Researcher: The target is a YdhG-like domain-containing protein, with this sequence: MGTIDDYLDRLGPEQRAPLQRVVDVARRIAPDAEEGTSYGMPALRLGGRPLIGITASAQHLSVFPFSPAVVEAVAPDLPGFSLSKGTIRFTAEQPVPDAVVERLVTLRRAELEG

The starting design is an 85-residue minibinder: GPPRFVRRLLRILRRAMRHLPPSRYARVLRRVRRYIRRERRRARRPADKELLARLYIIATAARGKSRTDQAVQIDIMIDLLEDAA

Modelled complex:
Amino acid sequence: MGTIDDYLDRLGPEQRAPLQRVVDVARRIAPDAEEGTSYGMPALRLGGRPLIGITASAQHLSVFPFSPAVVEAVAPDLPGFSLSKGTIRFTAEQPVPDAVVERLVTLRRAELEG
Amino acid sequence: GPPRFVRRLLRILRRAMRHLPPSRYARVLRRVRRYIRRERRRARRPADKELLARLYIIATAARGKSRTDQAVQIDIMIDLLEDAA
Repeated sequence: MGTIDDYLDRLGPEQRAPLQRVVDVARRIAPDAEEGTSYGMPALRLGGRPLIGITASAQHLSVFPFSPAVVEAVAPDLPGFSLSKGTIRFTAEQPVPDAVVERLVTLRRAELEG
Repeated sequence: GPPRFVRRLLRILRRAMRHLPPSRYARVLRRVRRYIRRERRRARRPADKELLARLYIIATAARGKSRTDQAVQIDIMIDLLEDAA
């Protein structure tokens, strides 16, 4: 089992399901990405660089595309979400839509490959 | 309430993101790394030691990196600190 799988297995089902969904979409867009650790969090990586990272806390879930430009680009599609320059925060009750995950991963992959 | 170092680090990092141009982030991160090192020597509780160790890893991971990477470091630390607050 990989780093992301181990992390997800430690979560309760309400936190696991929405984070697993993000990872599943990301793997479909970037099937050559490898599981690893970036900045002390579980992450998918391409060519030794972080593609996306995930965390769960008591208050919310987070996906990190490691790119303020990517967050800014998808922000119009995320009304009502708590965003920072490098972080998209969400909950089981308000998950990131699959289409938005596809877009952020596609944009981040393009940054890494350009 | 949350530990004093959590409140202080949140104040420093949030003010930097709100008020400072990105050209100042390297200097902020140097200040933050120095403060975290000091707090690590003082920490007694296992939870505080663990949080400070994670923050230190983040604060040092992108030394010499671009302003974009420094903004990512600051955001990750804020997220971790807010969870602890």

How does it sit on the target?

Modeller: All the structures and outcomes here are computed predictions, not measurements. The binder lays its fourth helix across several strands and loops of the target. Binder I76 rests among the target's Y39, M41, F64 and F66, a largely hydrophobic patch, and binder V72 also meets F66.

Polar contacts surround them. Binder D75 lies against target K85 and hydrogen-bonds to the backbone of G86. Binder D79 and E82 form salt bridges with target R89, and binder D83 hydrogen-bonds to target S57. From the third helix, I58 and A61 lean on target Y39, while M17 in the first helix reaches target K85.

Researcher: How would you rate the A62V variant: better, worse or a tie?

Modeller: A predicted tie. A62, in the binder's third helix, has no consistent contact with the target. Valine's extra methyl groups bring it against target Y39, but that added hydrophobic contact makes no evident difference. The starting design remains the parent sequence, the one on which changes are made.

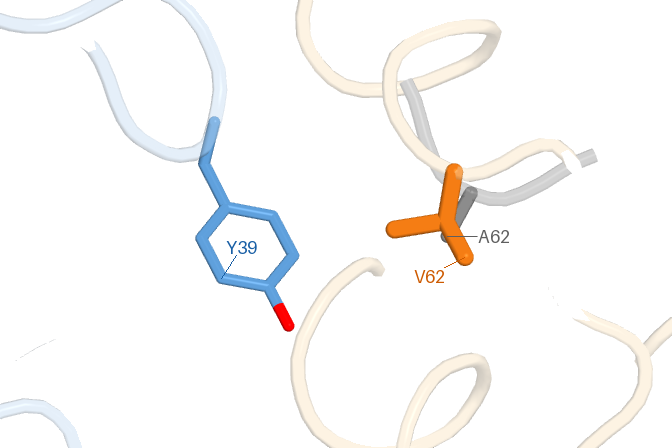
A62V beside target Y39, with the old binder laid onto the new pose, the old side chain in gray, the new one in orange and the target residue in blue. Dashes in these pictures mark polar contacts in a single prediction; the discussion ignores those that don't recur across predictions.

Researcher: What do A71E and D79Q together do to binding?

Modeller: They are predicted to enhance it. Both sit in the fourth helix. Binder A71 has no lasting partner, whereas glutamate extends along target K85 and forms a salt bridge with it. At position 79, glutamine keeps the aspartate's contact with target F64, adds T87, and exchanges the salt bridge to R89 for a hydrogen bond. Binder D75 also gains a hydrogen bond to target T87.

The new charge pair may help, and a neutral amide may be easier to bury beside a phenylalanine than a carboxylate is, but this variant cannot separate the effects. Both changes enter the parent sequence.

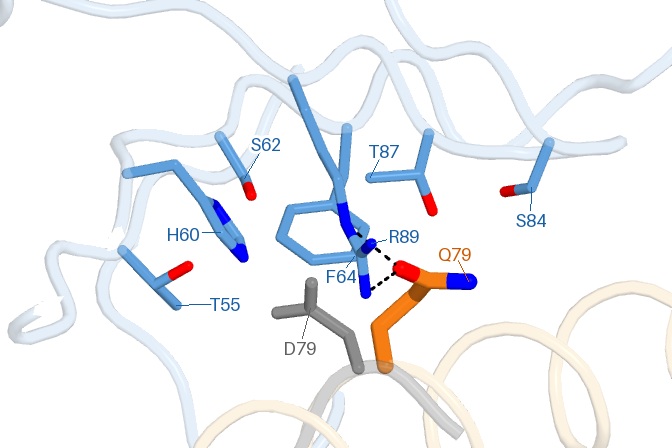
D79Q among target T55, H60, S62, F64, S84, T87 and R89.

Researcher: I'm thinking about I76Q. Is it worth making?

Modeller: Probably not, as binding is predicted to fall. The isoleucine sits in the middle of the fourth helix's binding face, against target Y39, M41, F64 and F66. With glutamine the binder cannot be placed reliably, so there are no new contacts to read. My inference is that an amide gives up water there and finds too few hydrogen-bond partners in return. I76 stays.

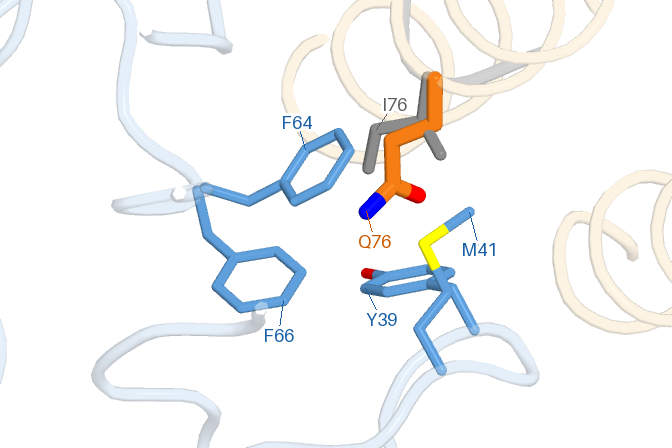
I76Q with target Y39, M41, F64 and F66.

Researcher: If I introduce D75G, does binding go up or down?

Modeller: It goes down in the prediction. In the parent sequence, D75 hydrogen-bonds to a target loop through S84, T87 and the backbone of G86. Glycine has no side chain to make those bonds and only grazes target K85 and T87. It also tends to destabilize helices, which could add to the cost. The aspartate is kept.

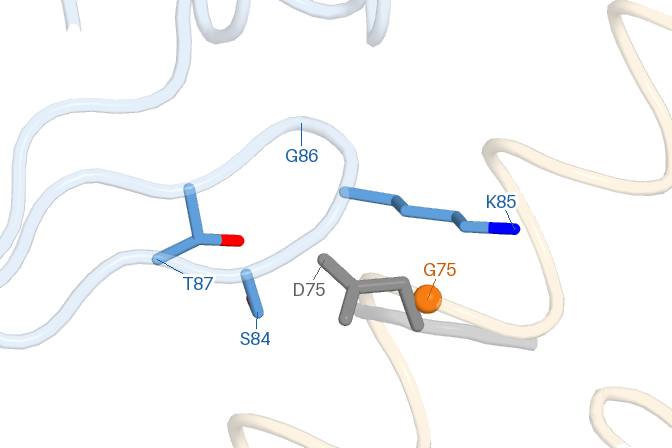
D75G beside target S84, K85, G86 and T87.

Researcher: Is a variant with T68F and E71W a stronger binder than the parent sequence?

Modeller: No, it is predicted to be weaker. Near the start of the fourth helix, T68 rests on target P68 and E71 pairs with target K85. The variant has no dependable pose. Tryptophan cannot supply the salt bridge, and the bulky rings may crowd this edge of the interface, though neither change can be blamed individually. Neither is carried forward.

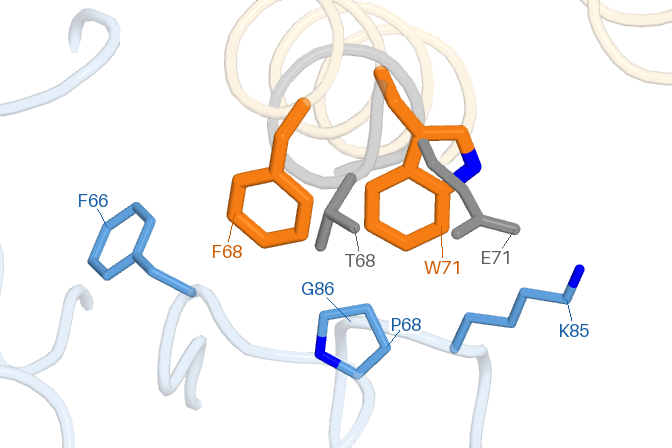
T68F and E71W with target F66, P68, K85 and G86.

Researcher: What does D83H do to the strength of the complex?

Modeller: It greatly weakens the modelled complex. D83, at the far end of the binder's fourth helix, touches target S57 and hydrogen-bonds to target H60. With histidine, the binder's position becomes uncertain. A compact, negatively charged acceptor plausibly suits that serine and histidine better than a larger, mostly neutral ring does. The parent sequence keeps D83.

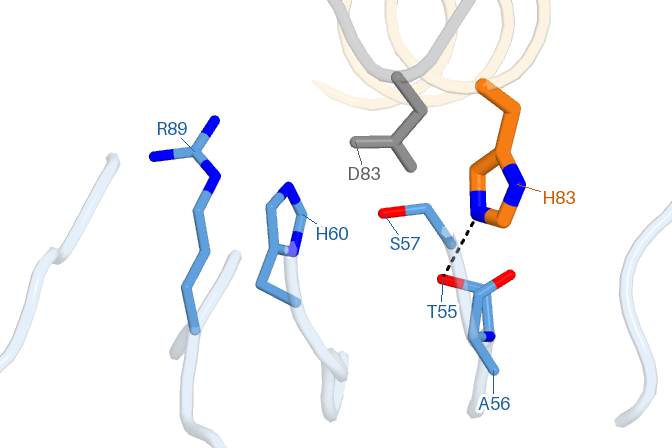
D83H near target T55, A56, S57, H60 and R89.

Researcher: Is Q79M better, worse or a tie?

Modeller: Worse, by prediction. Methionine is similar in length to glutamine and still lies against target F64 and T87, but the hydrogen bond to target R89 is gone. That suggests binder position 79 benefits from a polar tip for the arginine as well as contact with the aromatic ring. Glutamine remains.

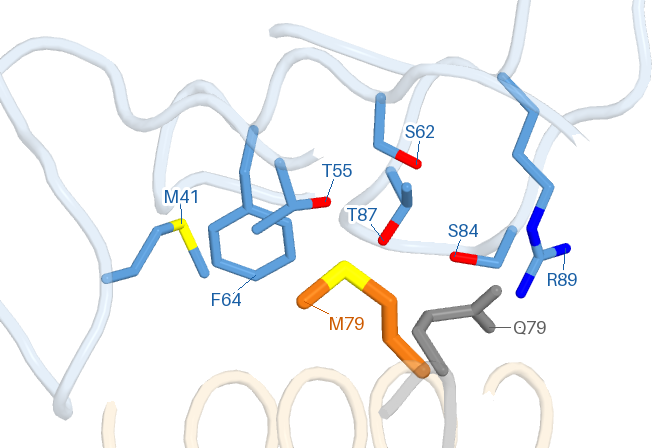
Q79M among target M41, T55, S62, F64, S84, T87 and R89.

Researcher: Explain what I58V does to binding.

Modeller: It improves predicted binding. This third-helix position contacts target Y39 with either residue. With the smaller valine, contacts appear elsewhere: binder E71 meets target P68, and binder V72 reaches Y39. Removing a methyl group may let the neighbouring fourth helix settle more closely on the target. I58V joins the parent sequence.

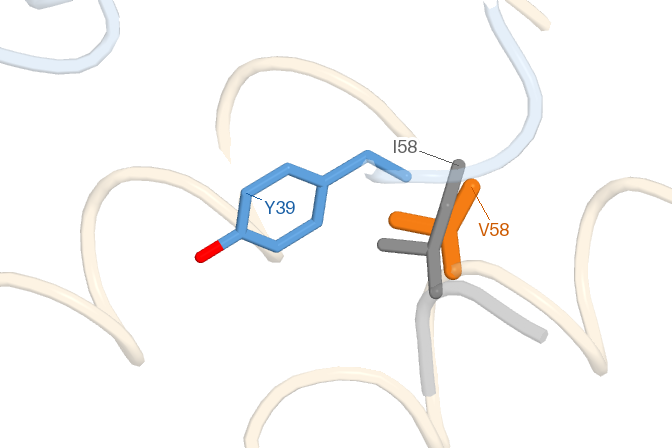
I58V next to target Y39.

Researcher: Would A85Q be worth including?

Modeller: Not for binding, where no real difference is expected. A85 is the binder's terminal residue, past the end of the fourth helix, and makes no persistent contact. Glutamine only brushes target Q59, and probably stays mostly in water. The change is left out.

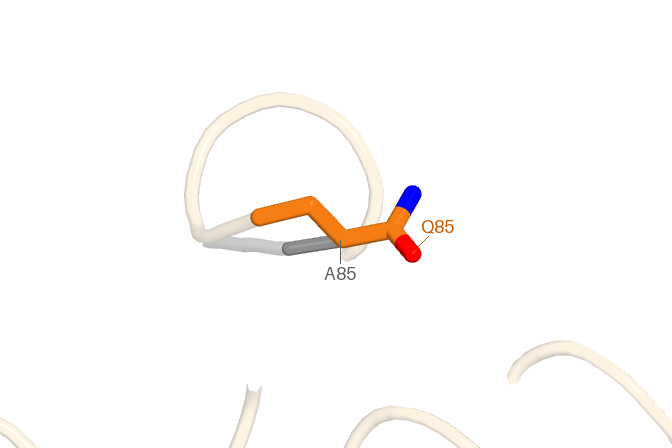
A85Q, with no target residue near enough to be drawn.

Researcher: If I introduce A61L and E71M together, which way does binding move?

Modeller: It is predicted to drop. In the third helix, leucine contacts target Y39 as the alanine does. In the fourth, methionine keeps the glutamate's contact with target P68 but loses K85, salt bridge included. Binder Q79 gains a contact with target T87. The missing charge pair and the added bulk at 61 are both possible causes, and this variant alone cannot tell them apart. The parent sequence stays as it is.

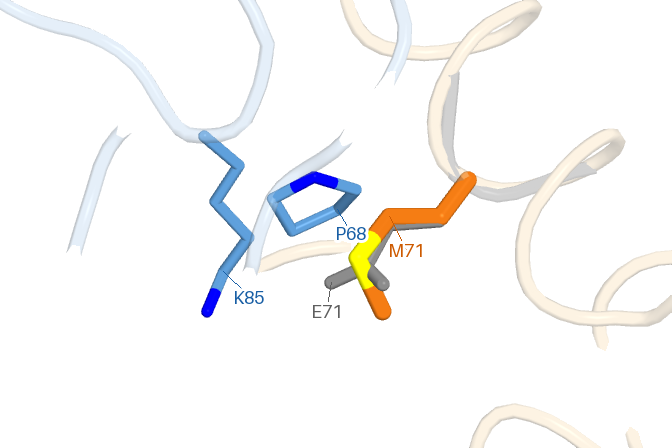
E71M with target P68 and K85.

Researcher: Does the K49R variant bind more strongly than the parent sequence?

Modeller: No, the two are computed to be about equivalent. Position 49 is in the binder's third helix, and neither lysine nor arginine engages the target consistently. The change also preserves the positive charge, so the target presumably sees much the same surface. K49 is retained.

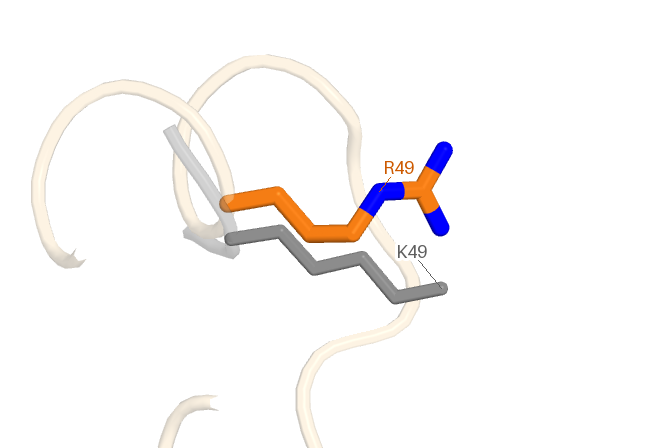
K49R, with no target residue within drawing range.

Researcher: How do V58A and I76V together affect the strength of the complex?

Modeller: They weaken it sharply in the prediction. Binder A58 still touches target Y39. Binder V76 keeps target Y39, M41 and F64, but falls short of F66, which isoleucine reaches. Other contacts go too: binder M17 with target K85, binder E71 with target P68, and the hydrogen bond from binder D83 to target H60. Trimming both side chains may leave the hydrophobic centre underfilled and loosen its surroundings, although each change's share is unknown. Neither is adopted.

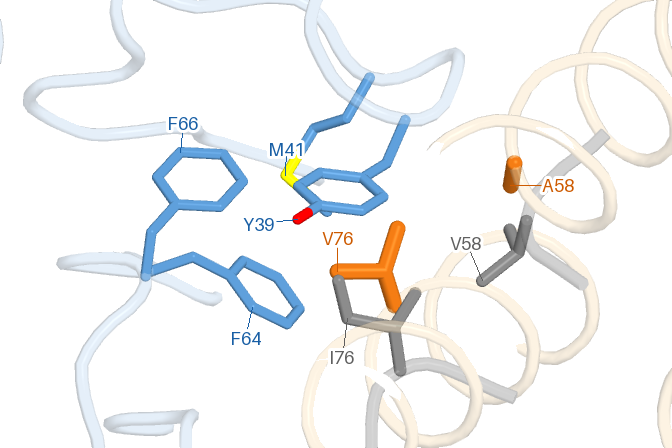
V58A and I76V with target Y39, M41, F64 and F66.

Researcher: Better, worse or a tie for V72W with D83M?

Modeller: Far worse, as modelled. Binder V72 fits among target Y39, F66 and P68, while binder D83 meets target S57 and hydrogen-bonds to H60. No trustworthy arrangement emerges for the variant. Tryptophan may be too large for the valine's space, and methionine lacks the aspartate's hydrogen-bonding oxygens. Either or both could be responsible, and both original residues stay.

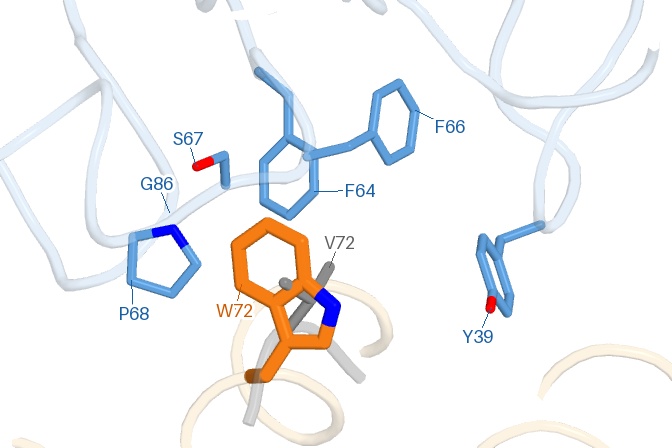
V72W among target Y39, F64, F66, S67, P68 and G86.

Researcher: What does A61L do to binding on its own?

Modeller: It severely impairs predicted binding. Alanine and leucine both contact target Y39, so the contacts do not explain the loss. Perhaps the third helix passes so close to the tyrosine that only a small side chain fits comfortably. This does show that A61L needs no help from E71M to lower the prediction, so the paired variant says little about the value of the salt bridge. A61 is kept.

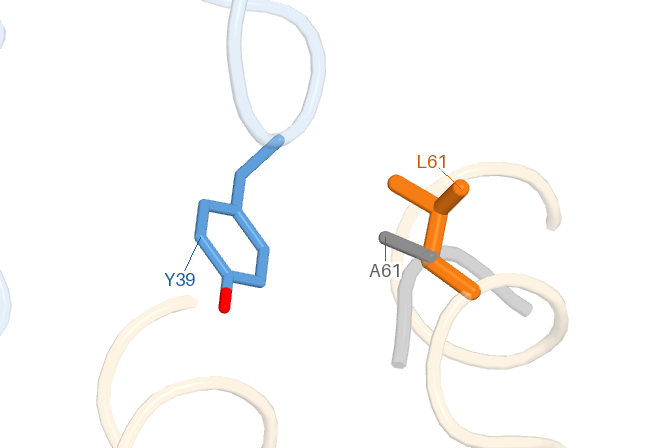
A61L next to target Y39.

Researcher: I'm considering I76A. Is that worthwhile?

Modeller: Probably not, since a large fall in binding is expected. Alanine still touches target Y39 and F64 but loses M41 and F66. The surrounding contacts shift as well. Binder R54 gains a hydrogen bond to the backbone of target G40, and binder D75 and Q79 come against target F64 and T87, respectively. Meanwhile, binder E71 no longer lies along target K85, binder V72 leaves target P68, and binder Q79 loses its hydrogen bond to target R89.

Taken with I76Q, this suggests the position needs both volume and hydrophobicity. The parent sequence retains isoleucine.

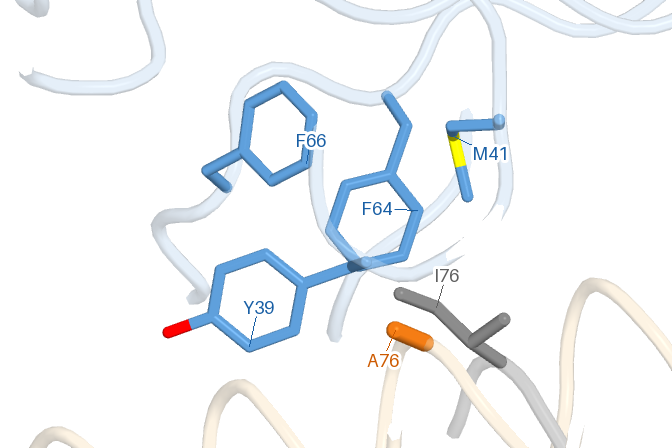
I76A with target Y39, M41, F64 and F66.

Researcher: With V58L, does binding rise, fall or hold steady?

Modeller: It is predicted to fall steeply. Leucine touches target Y39 as valine does, but binder A61 loses its own contact with that ring. A new hydrogen bond from binder D83 to target S57 apparently does not compensate. Leucine is larger and branches farther from the backbone, so it may hold the third helix away from the tyrosine. That fits valine also outperforming isoleucine here, and V58 stays.

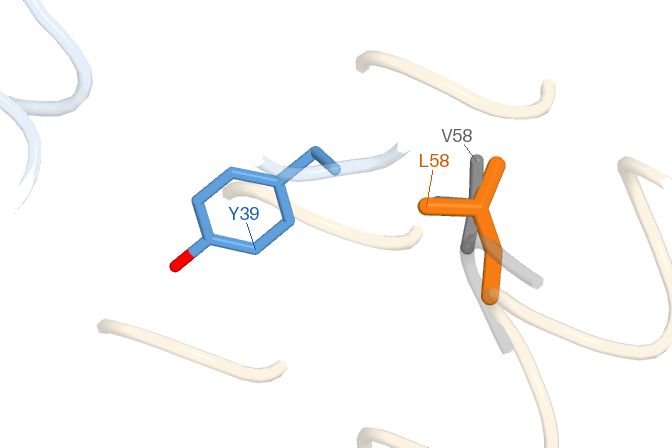
V58L beside target Y39.

Researcher: Is the D69Y variant a stronger binder than the parent sequence?

Modeller: No, it is modelled as weaker. D69, early in the binder's fourth helix, only skims target Y39. Tyrosine makes fuller contact with it, but binder V72 loses target P68. The added ring may nudge the helix out of its preferred position. The change is not taken up.

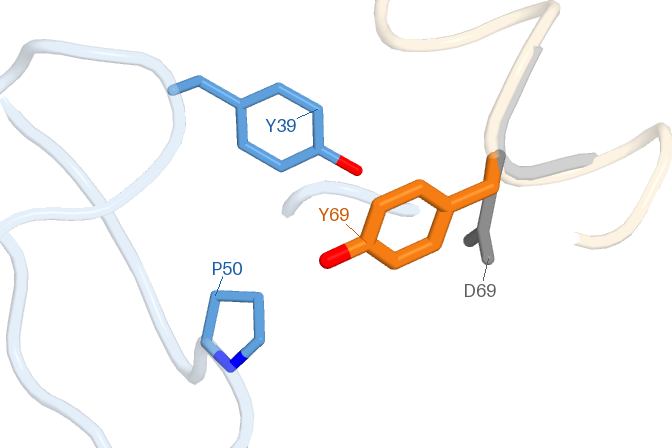
D69Y with target Y39 and P50.

Researcher: What does Q73A do to the strength of the complex?

Modeller: It is predicted to strengthen it. Both glutamine and alanine at this fourth-helix position touch target Y39, and the differences appear elsewhere. Binder Q79 gains contact with target H60, and the backbone of binder D83 hydrogen-bonds to target Q59. In exchange, binder E71 leaves target P68, and binder E82 loses its salt bridge to target R89. A smaller side chain beside the tyrosine may let the helix seat better, and alanine's preference for helices could help. Q73A is carried forward.

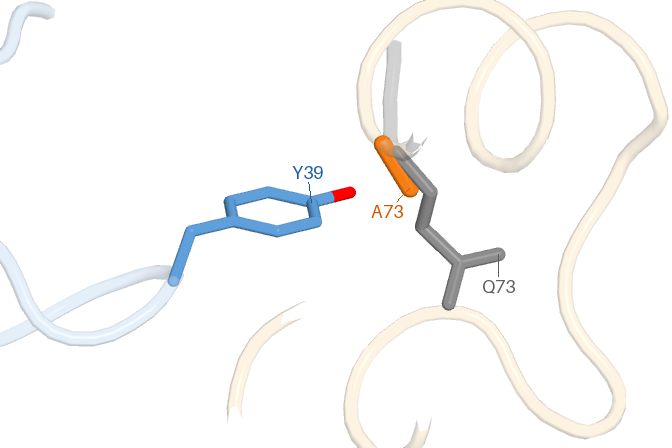
Q73A next to target Y39.

Researcher: Which design comes out best overall?

Modeller: The one combining I58V, A71E, Q73A and D79Q. It is predicted to bind far better than the starting design, and its interface is modelled with confidence. Its sequence is: GPPRFVRRLLRILRRAMRHLPPSRYARVLRRVRRYIRRERRRARRPADKELLARLYIVATAARGKSRTDQEVAIDIMIQLLEDAA

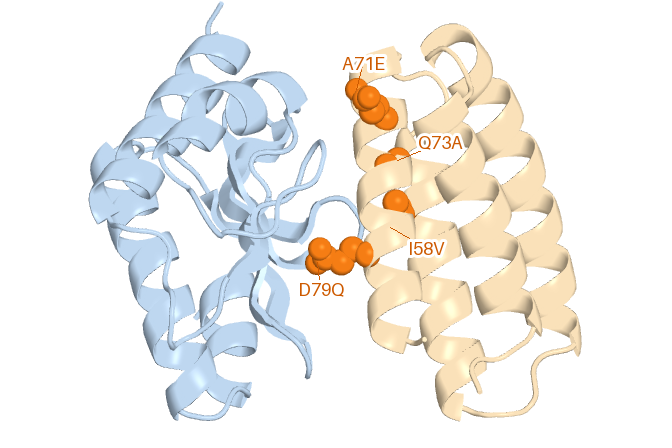
The whole final complex, with the target in pale blue, the binder in pale orange and the side chains that differ from the start as orange spheres.

Researcher: So what does this target want from a binder?

Modeller: The predictions favor a well-filled hydrophobic centre, with binder I76 against target Y39, M41, F64 and F66, and binder V72 alongside. Around target Y39 they favor compact binder residues: valine at 58 and alanine at 61 and 73.

Around that centre, they favor matched polar groups. Binder D75 bonds to the target loop from S84 to T87, binder Q79 to target S62 and R89, and binder D83 to target H60. Binder E71 pairs with target K85, although its contribution is never isolated.

They argue against a tiny or polar residue at binder position 76, against giving up the hydrogen-bonding groups at 75, 79 and 83, and against leucine at 58 or 61 or tyrosine at 69. Beside target Y39, a close fit appears to count for more than added hydrophobic bulk.